# A minibinder for a transcriptional regulator from the Bacillus cereus group

Target, a Bacillus cereus group transcriptional regulator: MINNNALLTLDVNLQLDIQKETIIKNGLQLSLSRIQFKLLFYLVCNKKVPISSEELIQYAWGKNDYITKDELYVYICRLRKRIEDDFKNPKLLLSIRRVGYMYYPPQFVELNSKI

Starting binder: NQESAKQKEEKKFVQLVIDFIQGMIKRIKKKMKEGGGDSKEQEEMLQYLEKILQMLQNSDTETAVRIALEFLEELHKLQ

Structure prediction before any mutation:
Amino acid sequence: MINNNALLTLDVNLQLDIQKETIIKNGLQLSLSRIQFKLLFYLVCNKKVPISSEELIQYAWGKNDYITKDELYVYICRLRKRIEDDFKNPKLLLSIRRVGYMYYPPQFVELNSKI
Amino acid sequence: NQESAKQKEEKKFVQLVIDFIQGMIKRIKKKMKEGGGDSKEQEEMLQYLEKILQMLQNSDTETAVRIALEFLEELHKLQ
């Protein structure tokens, strides 16, 4: 087991468990395929950076001549169905025209502001 | 000679982060060849990333896990 820092917060009540390759949404643990996990991890760790479809395919599938942009789109849609409140109007996993995809983190307002 | 489930998971995690850093390096080098951005800042970022990569690849698994986690936290993209 890695450690307590294996949880990445993606949104209110939404976390990615890097060790288990799962998401925790509203307290429910949902598994991800290895490919789904790698795509989400790469996008989340490159927050606010548009990542090309080619780069995403390379990371998730490695050197693979048979993976197309349409196939990537299917996996992105599956991820949206798991993490978005409305997968038809995504707010976390955005399509970036002529580029690919981007994870856009929510803007947090801390109620316990400190200094 | 049998790796524990924990050791397998840790090596898998370290490799995940290694591959991630290699992707970042590739992207930065492409931008530099296309003449985009501030080349001094890009070179400094490349040096940093290549140092982290070298540390991950040359450290024992336990140390590499710690380095990988600290790197991800420093990215400030994870909450």
């Amino acid at each position: 087991m890695i450690n307590n820092n294996a949880l990445l917060t993606l949104d209110v009540n939404l976390q990615l468990d890097i060790q288990k390759e799962t998401i925790i949404k509203n307290g429910l643990q949902l598994s991800l395929s290895r490919i789904q996990f790698k795509l989400l991890f790469y996008l989340v760790c490159n927050k606010k950076v548009p990542i090309s479809s080619e780069e995403l395919i390379q990371y998730a599938w490695g050197k693979n001549d048979y993976i197309t942009k349409d196939e990537l789109y299917v996996y992105i849609c599956r991820l949206r169905k798991r993490i978005e409140d409305d997968f038809k109007n995504p707010k976390l996993l955005l399509s970036i025209r002529r580029v690919g995809y981007m994870y856009y983190p929510p803007q947090f307002v801390e109620l316990n502001s400190k200094i | 000679n049998q790796e524990s489930a924990k050791q397998k998971e840790e090596k898998k995690f370290v490799q995940l982060v290694i591959d991630f850093i290699q992707g970042m390096i590739k992207r930065i080098k492409k931008k530099m060849k296309e003449g985009g951005g501030d080349s001094k800042e890009q070179e400094e970022m490349l040096q940093y990333l290549e140092k982290i990569l070298q540390m991950l690849q040359n450290s024992d698994t336990e140390t590499a896990v710690r380095i990988a986690l600290e790197f991800l936290e420093e990215l400030h993209k994870l909450q």

Every structure and change in binding described here was predicted by computer, and none was measured.

## Contacts along the first and third helices

We began with K12D/L69I, a variant expected to bind as well as the starting design, our initial template. In the binder's first helix, K12 had formed a salt bridge with target E21 while lying against the similarly charged R34. Aspartate lost the bridge and only grazed R34. In the third helix, isoleucine at 69 settled against target N5, which leucine had hardly reached. The two changes may have offset each other, or neither mattered much. The template stayed.

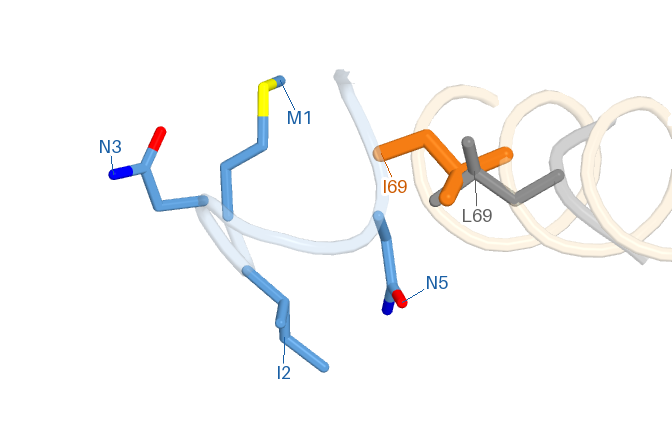
L69I near target M1, I2, N3 and N5, with the old side chain in gray, the new one in orange and target residues in blue. Throughout, dashed lines are the polar contacts of just the one model drawn; the discussion ignores those that don't recur across predictions.

With R27Q/L72V, the model suggested far weaker binding than the template's, and it could not place the binder reliably. R27, in the first helix, had made a salt bridge with target E55 and a hydrogen bond to N46. L72, in the third, had rested on target F41. Glutamine lacks the charge and valine has less reach, so either could have been responsible.

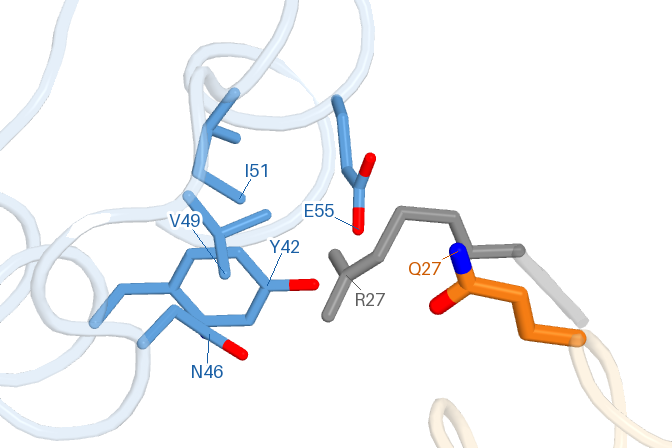
R27Q with target Y42, N46, V49, I51 and E55.

When K77A/L78M was modeled, the complex was destabilized, and its arrangement became uncertain. Neither residue, at the end of the third helix and in the tail beyond it, had touched the target consistently, so the contacts offered no explanation.

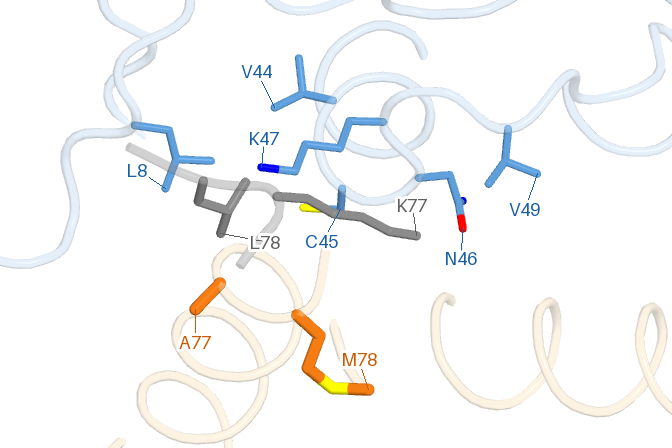
K77A/L78M laid onto the template's pose, near target L8, V44, C45, N46, K47 and V49.

Following E9R, the predicted complex was about equally stable, and we kept the template. The binder shifted, but arginine at this first-helix position merely brushed target Q19, as glutamate had. So marginal a contact apparently tolerated a reversal of charge.

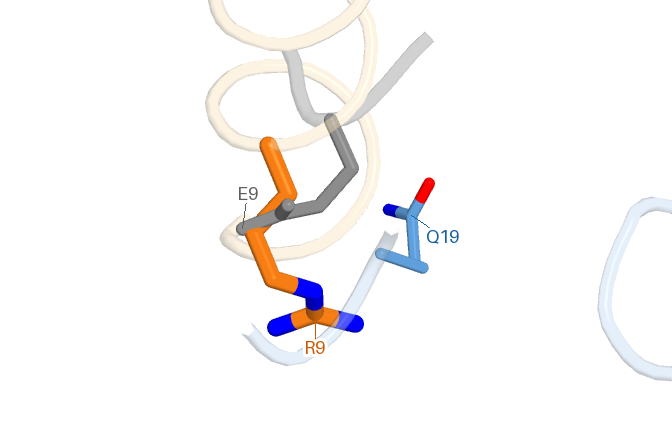
E9R beside target Q19.

Predicted binding with L72P worsened sharply, leaving no dependable placement. Leucine had covered the ring of target F41. Proline is shorter and interrupts a helix's backbone hydrogen bonds, so it probably compromised both that contact and the third helix itself.

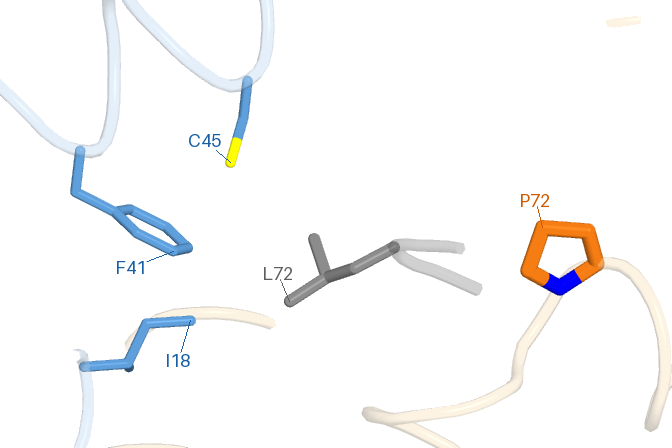
L72P laid onto the template's pose, near target I18, F41 and C45.

## The aromatic face and its margins

Following L16V, the target was expected to be bound far worse than by the template. L16, in the first helix, had nestled against target F37, F41 and Y59, with a backbone hydrogen bond to Y59. Valine gave no trustworthy complex. Although hydrophobic, it is shorter and branches close to the backbone, which suggested that these rings called for a particular shape.

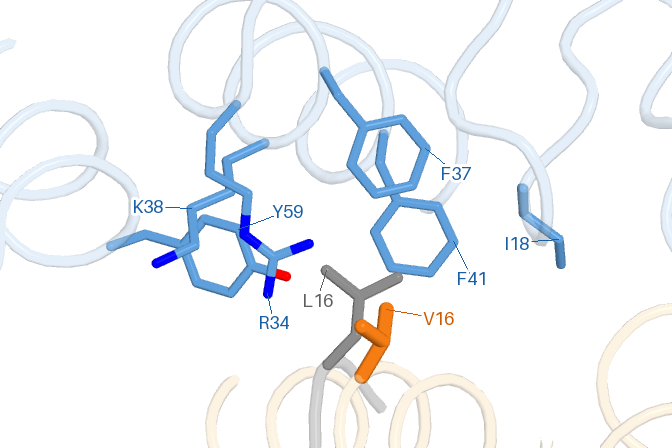
L16V among target I18, R34, F37, K38, F41 and Y59.

The K77Y variant was predicted to bind less tightly than the template, in an uncertain orientation. The binder's lysine had held no lasting contact with the target, so no lost interaction accounted for this.

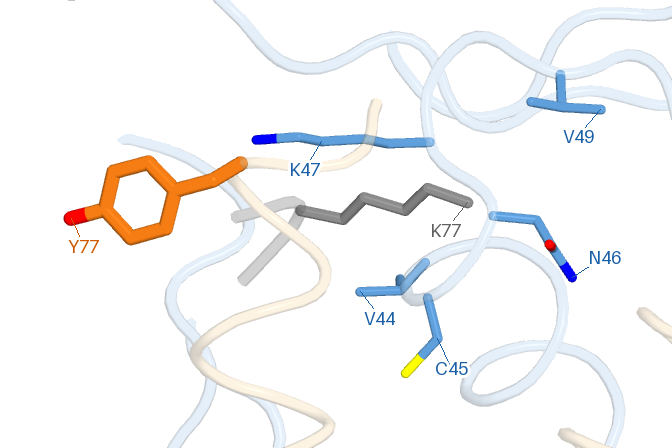
K77Y laid onto the template's pose, near target V44, C45, N46, K47 and V49.

In the model, E9K/D19S appeared to bind less strongly than the template, again without a reliable placement. E9 had scarcely met target Q19, whereas D19, farther along the first helix, had lain against target Y59. Since position 9 had accepted arginine, the smaller serine was the likelier cause, though it was never tried alone.

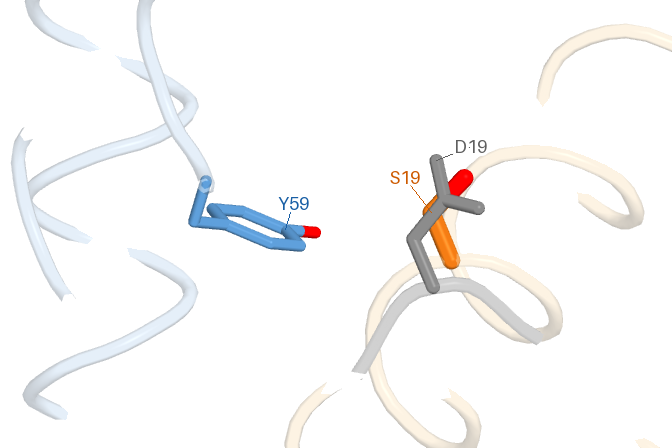
D19S beside target Y59.

When M24I was modeled, the complex was essentially unaffected, and the template remained. Both side chains only skimmed target Y42 and N46 from the first helix. A hydrogen bond between binder E73 and target N5 disappeared at no evident cost.

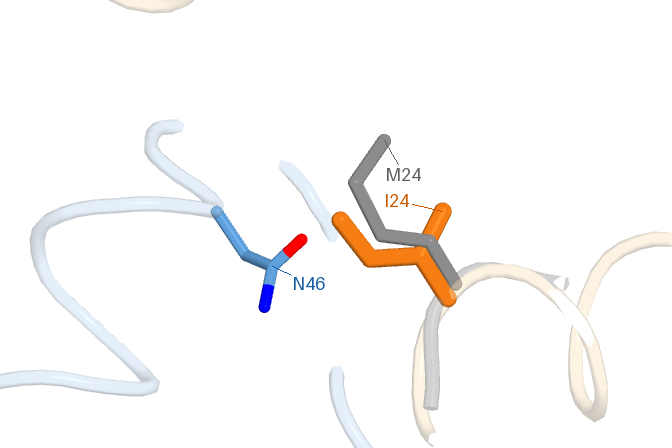
M24I beside target N46.

Following F20A, the computed complex was more stable. The first-helix phenylalanine had pressed against target F41, Y42, C45 and N46. With alanine, the binder repositioned, and residue 20 met Y42 and Y59. Binder M24 now rested on target C45 and N46, and R27 reached target I51, although the E73 bond to N5 was lost. The ring had plausibly been holding the helix away from a better fit. This candidate became the template.

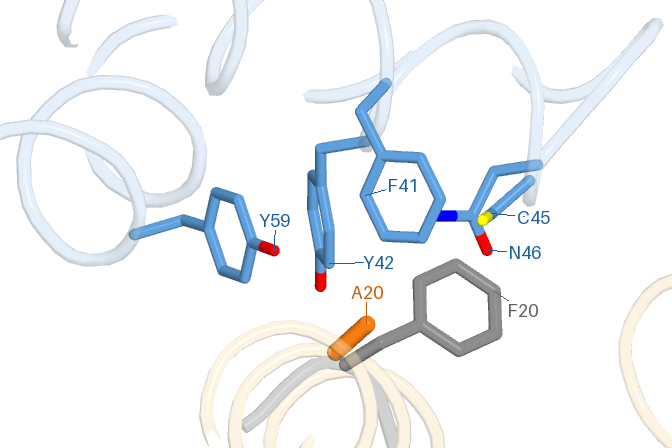
F20A with target F41, Y42, C45, N46 and Y59.

## The target's amino terminus and the central helix contacts

Predicted binding with L69E improved. In the current template, this third-helix leucine had lain against target A6, while glutamate only lightly touched M1 and I2. A polar side chain may have suited this edge of the interface, but such faint contacts did not explain the gain. We carried L69E forward.

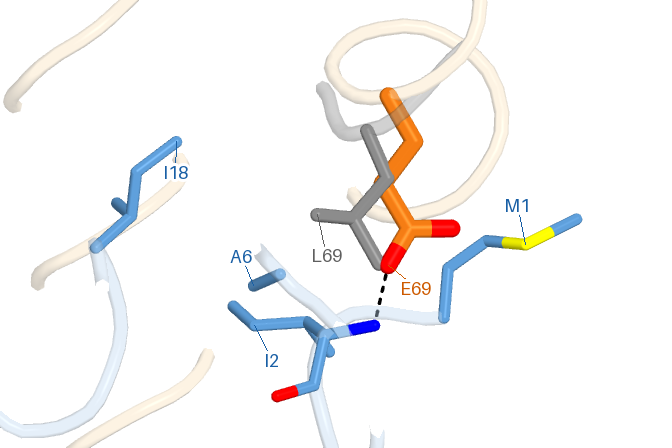
L69E near target M1, I2, A6 and I18.

Following L16E, the model expected far poorer binding than the template's and found no convincing arrangement. Leucine had fitted against target F37, K38, F41 and Y59. Glutamate would put a charge among aromatic rings, a cost that the nearby K38 presumably could not repay.

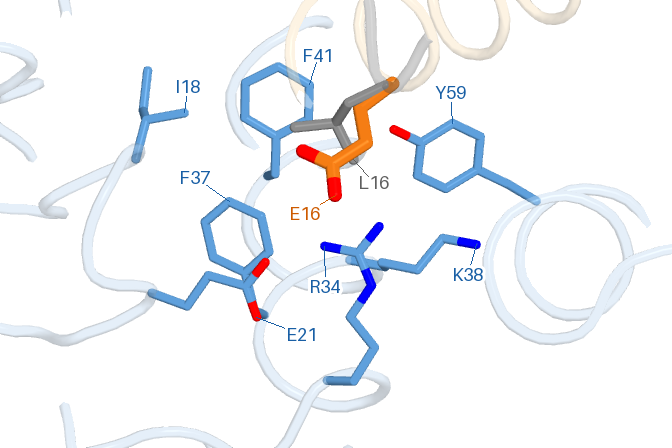
L16E laid onto the template's pose, among target I18, E21, R34, F37, K38, F41 and Y59.

The G23L variant was predicted to bind more tightly than the template. Glycine, with no side chain, had hardly reached target Y42 and E55 from the first helix. Leucine lay against Y42, Q58 and Y59, probably filling vacant space, and it also favors a helix more than glycine does. In the binder's tail, Q79 gained hydrogen bonds to the backbone of target C45 and K47, while L78 lost its backbone bond to K47. This became the template.

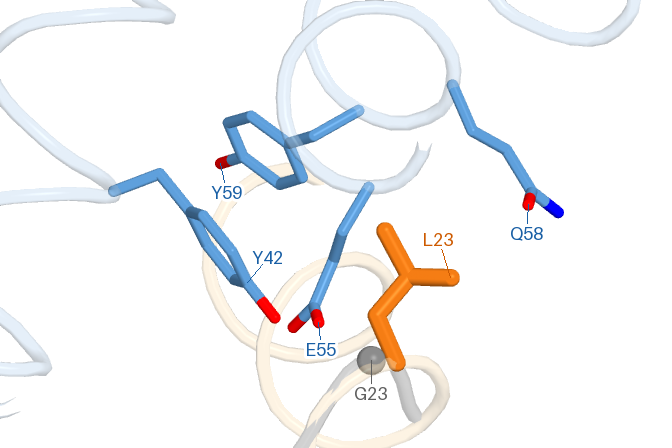
G23L with target Y42, E55, Q58 and Y59.

## The binder's tail and the first helix

The H76M/L78M variant seemed, in the model, to bind more strongly than the template. H76, late in the third helix, had touched target L8 and bonded through its backbone to K47. Methionine kept both contacts and added V44, as might be expected of a flexible, nonpolar chain. M78 made a backbone hydrogen bond to K47 where leucine had no stable contact, while binder Q79 let go of C45 and K47. Neither substitution could be credited alone, and both entered the template.

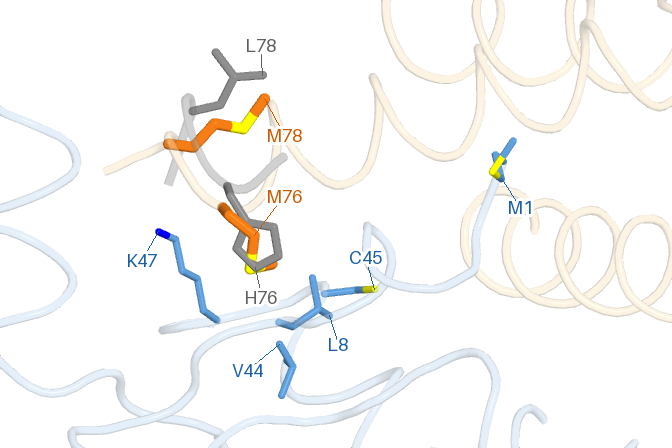
H76M/L78M near target M1, L8, V44, C45 and K47.

When A20I was modeled, the complex was severely destabilized. Isoleucine kept alanine's contacts with target Y42 and Y59 and added F41 and C45. However, binder L16 lost F41, and M24 lost C45 and N46. As with phenylalanine, bulk at position 20 seemed to gain local contact at the expense of its neighbors.

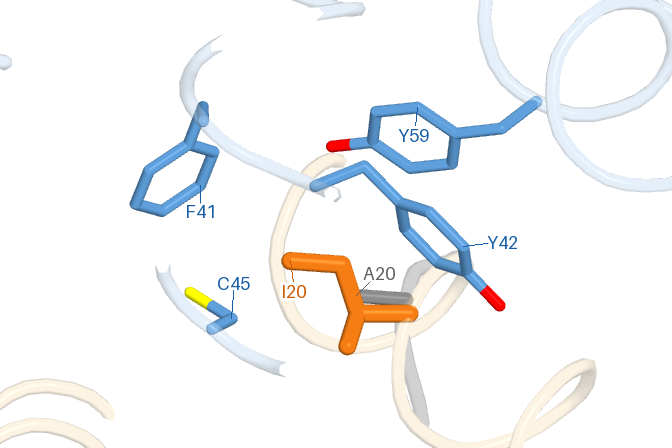
A20I with target F41, Y42, C45 and Y59.

Following L16W, the predicted complex was less stable. Tryptophan retained target F37 and the backbone bond to Y59, but exchanged F41 for the charged E21 and R34. Binder E9 also came close to the like charge of E21, and a new backbone bond from binder M76 to target S113 did not compensate. The large ring was probably unable to sit where leucine had.

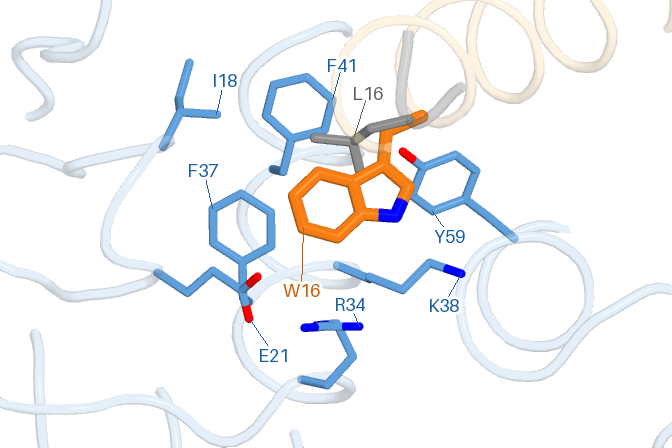
L16W among target I18, E21, R34, F37, K38, F41 and Y59.

Predicted binding with K77A held, so the template was unchanged. Lysine and alanine both just grazed target K47, while binder E69 gained contact with target N5. On this template, at least, the lysine appeared dispensable.

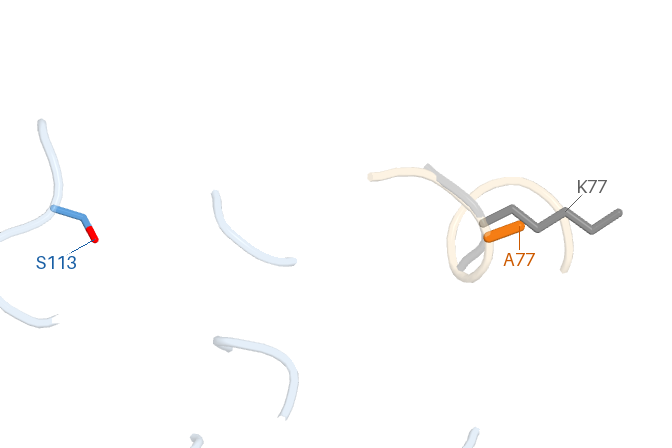
K77A with target S113.

Following K12R, the target was expected to be bound about as well as by the template, which we retained. Arginine preserved the salt bridge with target E21 and leaned on R34, still like charge against like. Binder E69 again picked up target N5. Sitting between opposite charges, position 12 may have had little to gain either way.

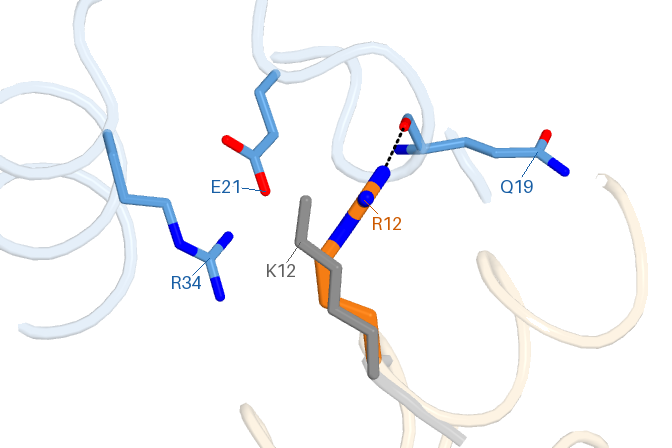
K12R with target Q19, E21 and R34.

The E9R variant, made on this template, was predicted to bind about equally well and was not adopted. Glutamate had by now formed a hydrogen bond with target Q19, which arginine barely reached. That bond seemed to contribute little.

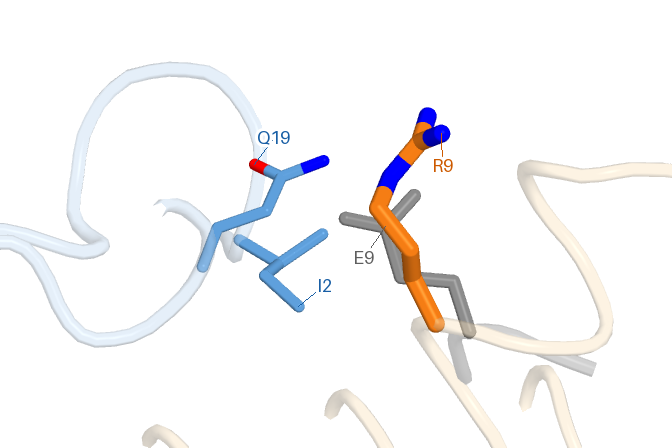
E9R near target I2 and Q19.

## The complex as a whole

The best design carried F20A, G23L, L69E, H76M and L78M. It was predicted to bind far better than the start, with a confidently modeled interface.

Final binder: NQESAKQKEEKKFVQLVIDAIQLMIKRIKKKMKEGGGDSKEQEEMLQYLEKILQMLQNSDTETAVRIAEEFLEELMKMQ

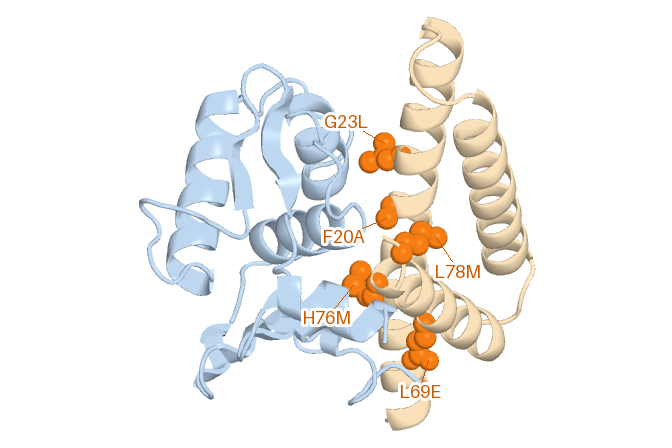
The final complex, with the target in pale blue, the binder in pale orange and the side chains that differ from the start as orange spheres.

The predictions favored a first helix shaped to the target's aromatic face. That meant leucine at 16 against target F37 and F41, a small residue at 20 against Y42 and Y59, and leucine at 23 against Y42, Q58 and Y59. Around them, binder F13 met target I2 and I18, D19 met Y59, and M24 met Y42, C45 and N46. Binder R27 paired with target E55 and N46, although its importance was never isolated.

In the third helix, the predictions favored leucine at 72 on target F41 and glutamate at 69, which in the final model lay against target M1 and I2 and hydrogen bonded to the I2 backbone. They also favored the methionine pair at 76 and 78, with M76 on target L8 and V44 and both backbones bonded to K47.

Positions 9 and 12 appeared tolerant of charge changes. What the predictions discouraged was bulk at 20, a shorter, charged or oversized replacement for L16, proline at 72 and, for reasons less clear, tyrosine at 77.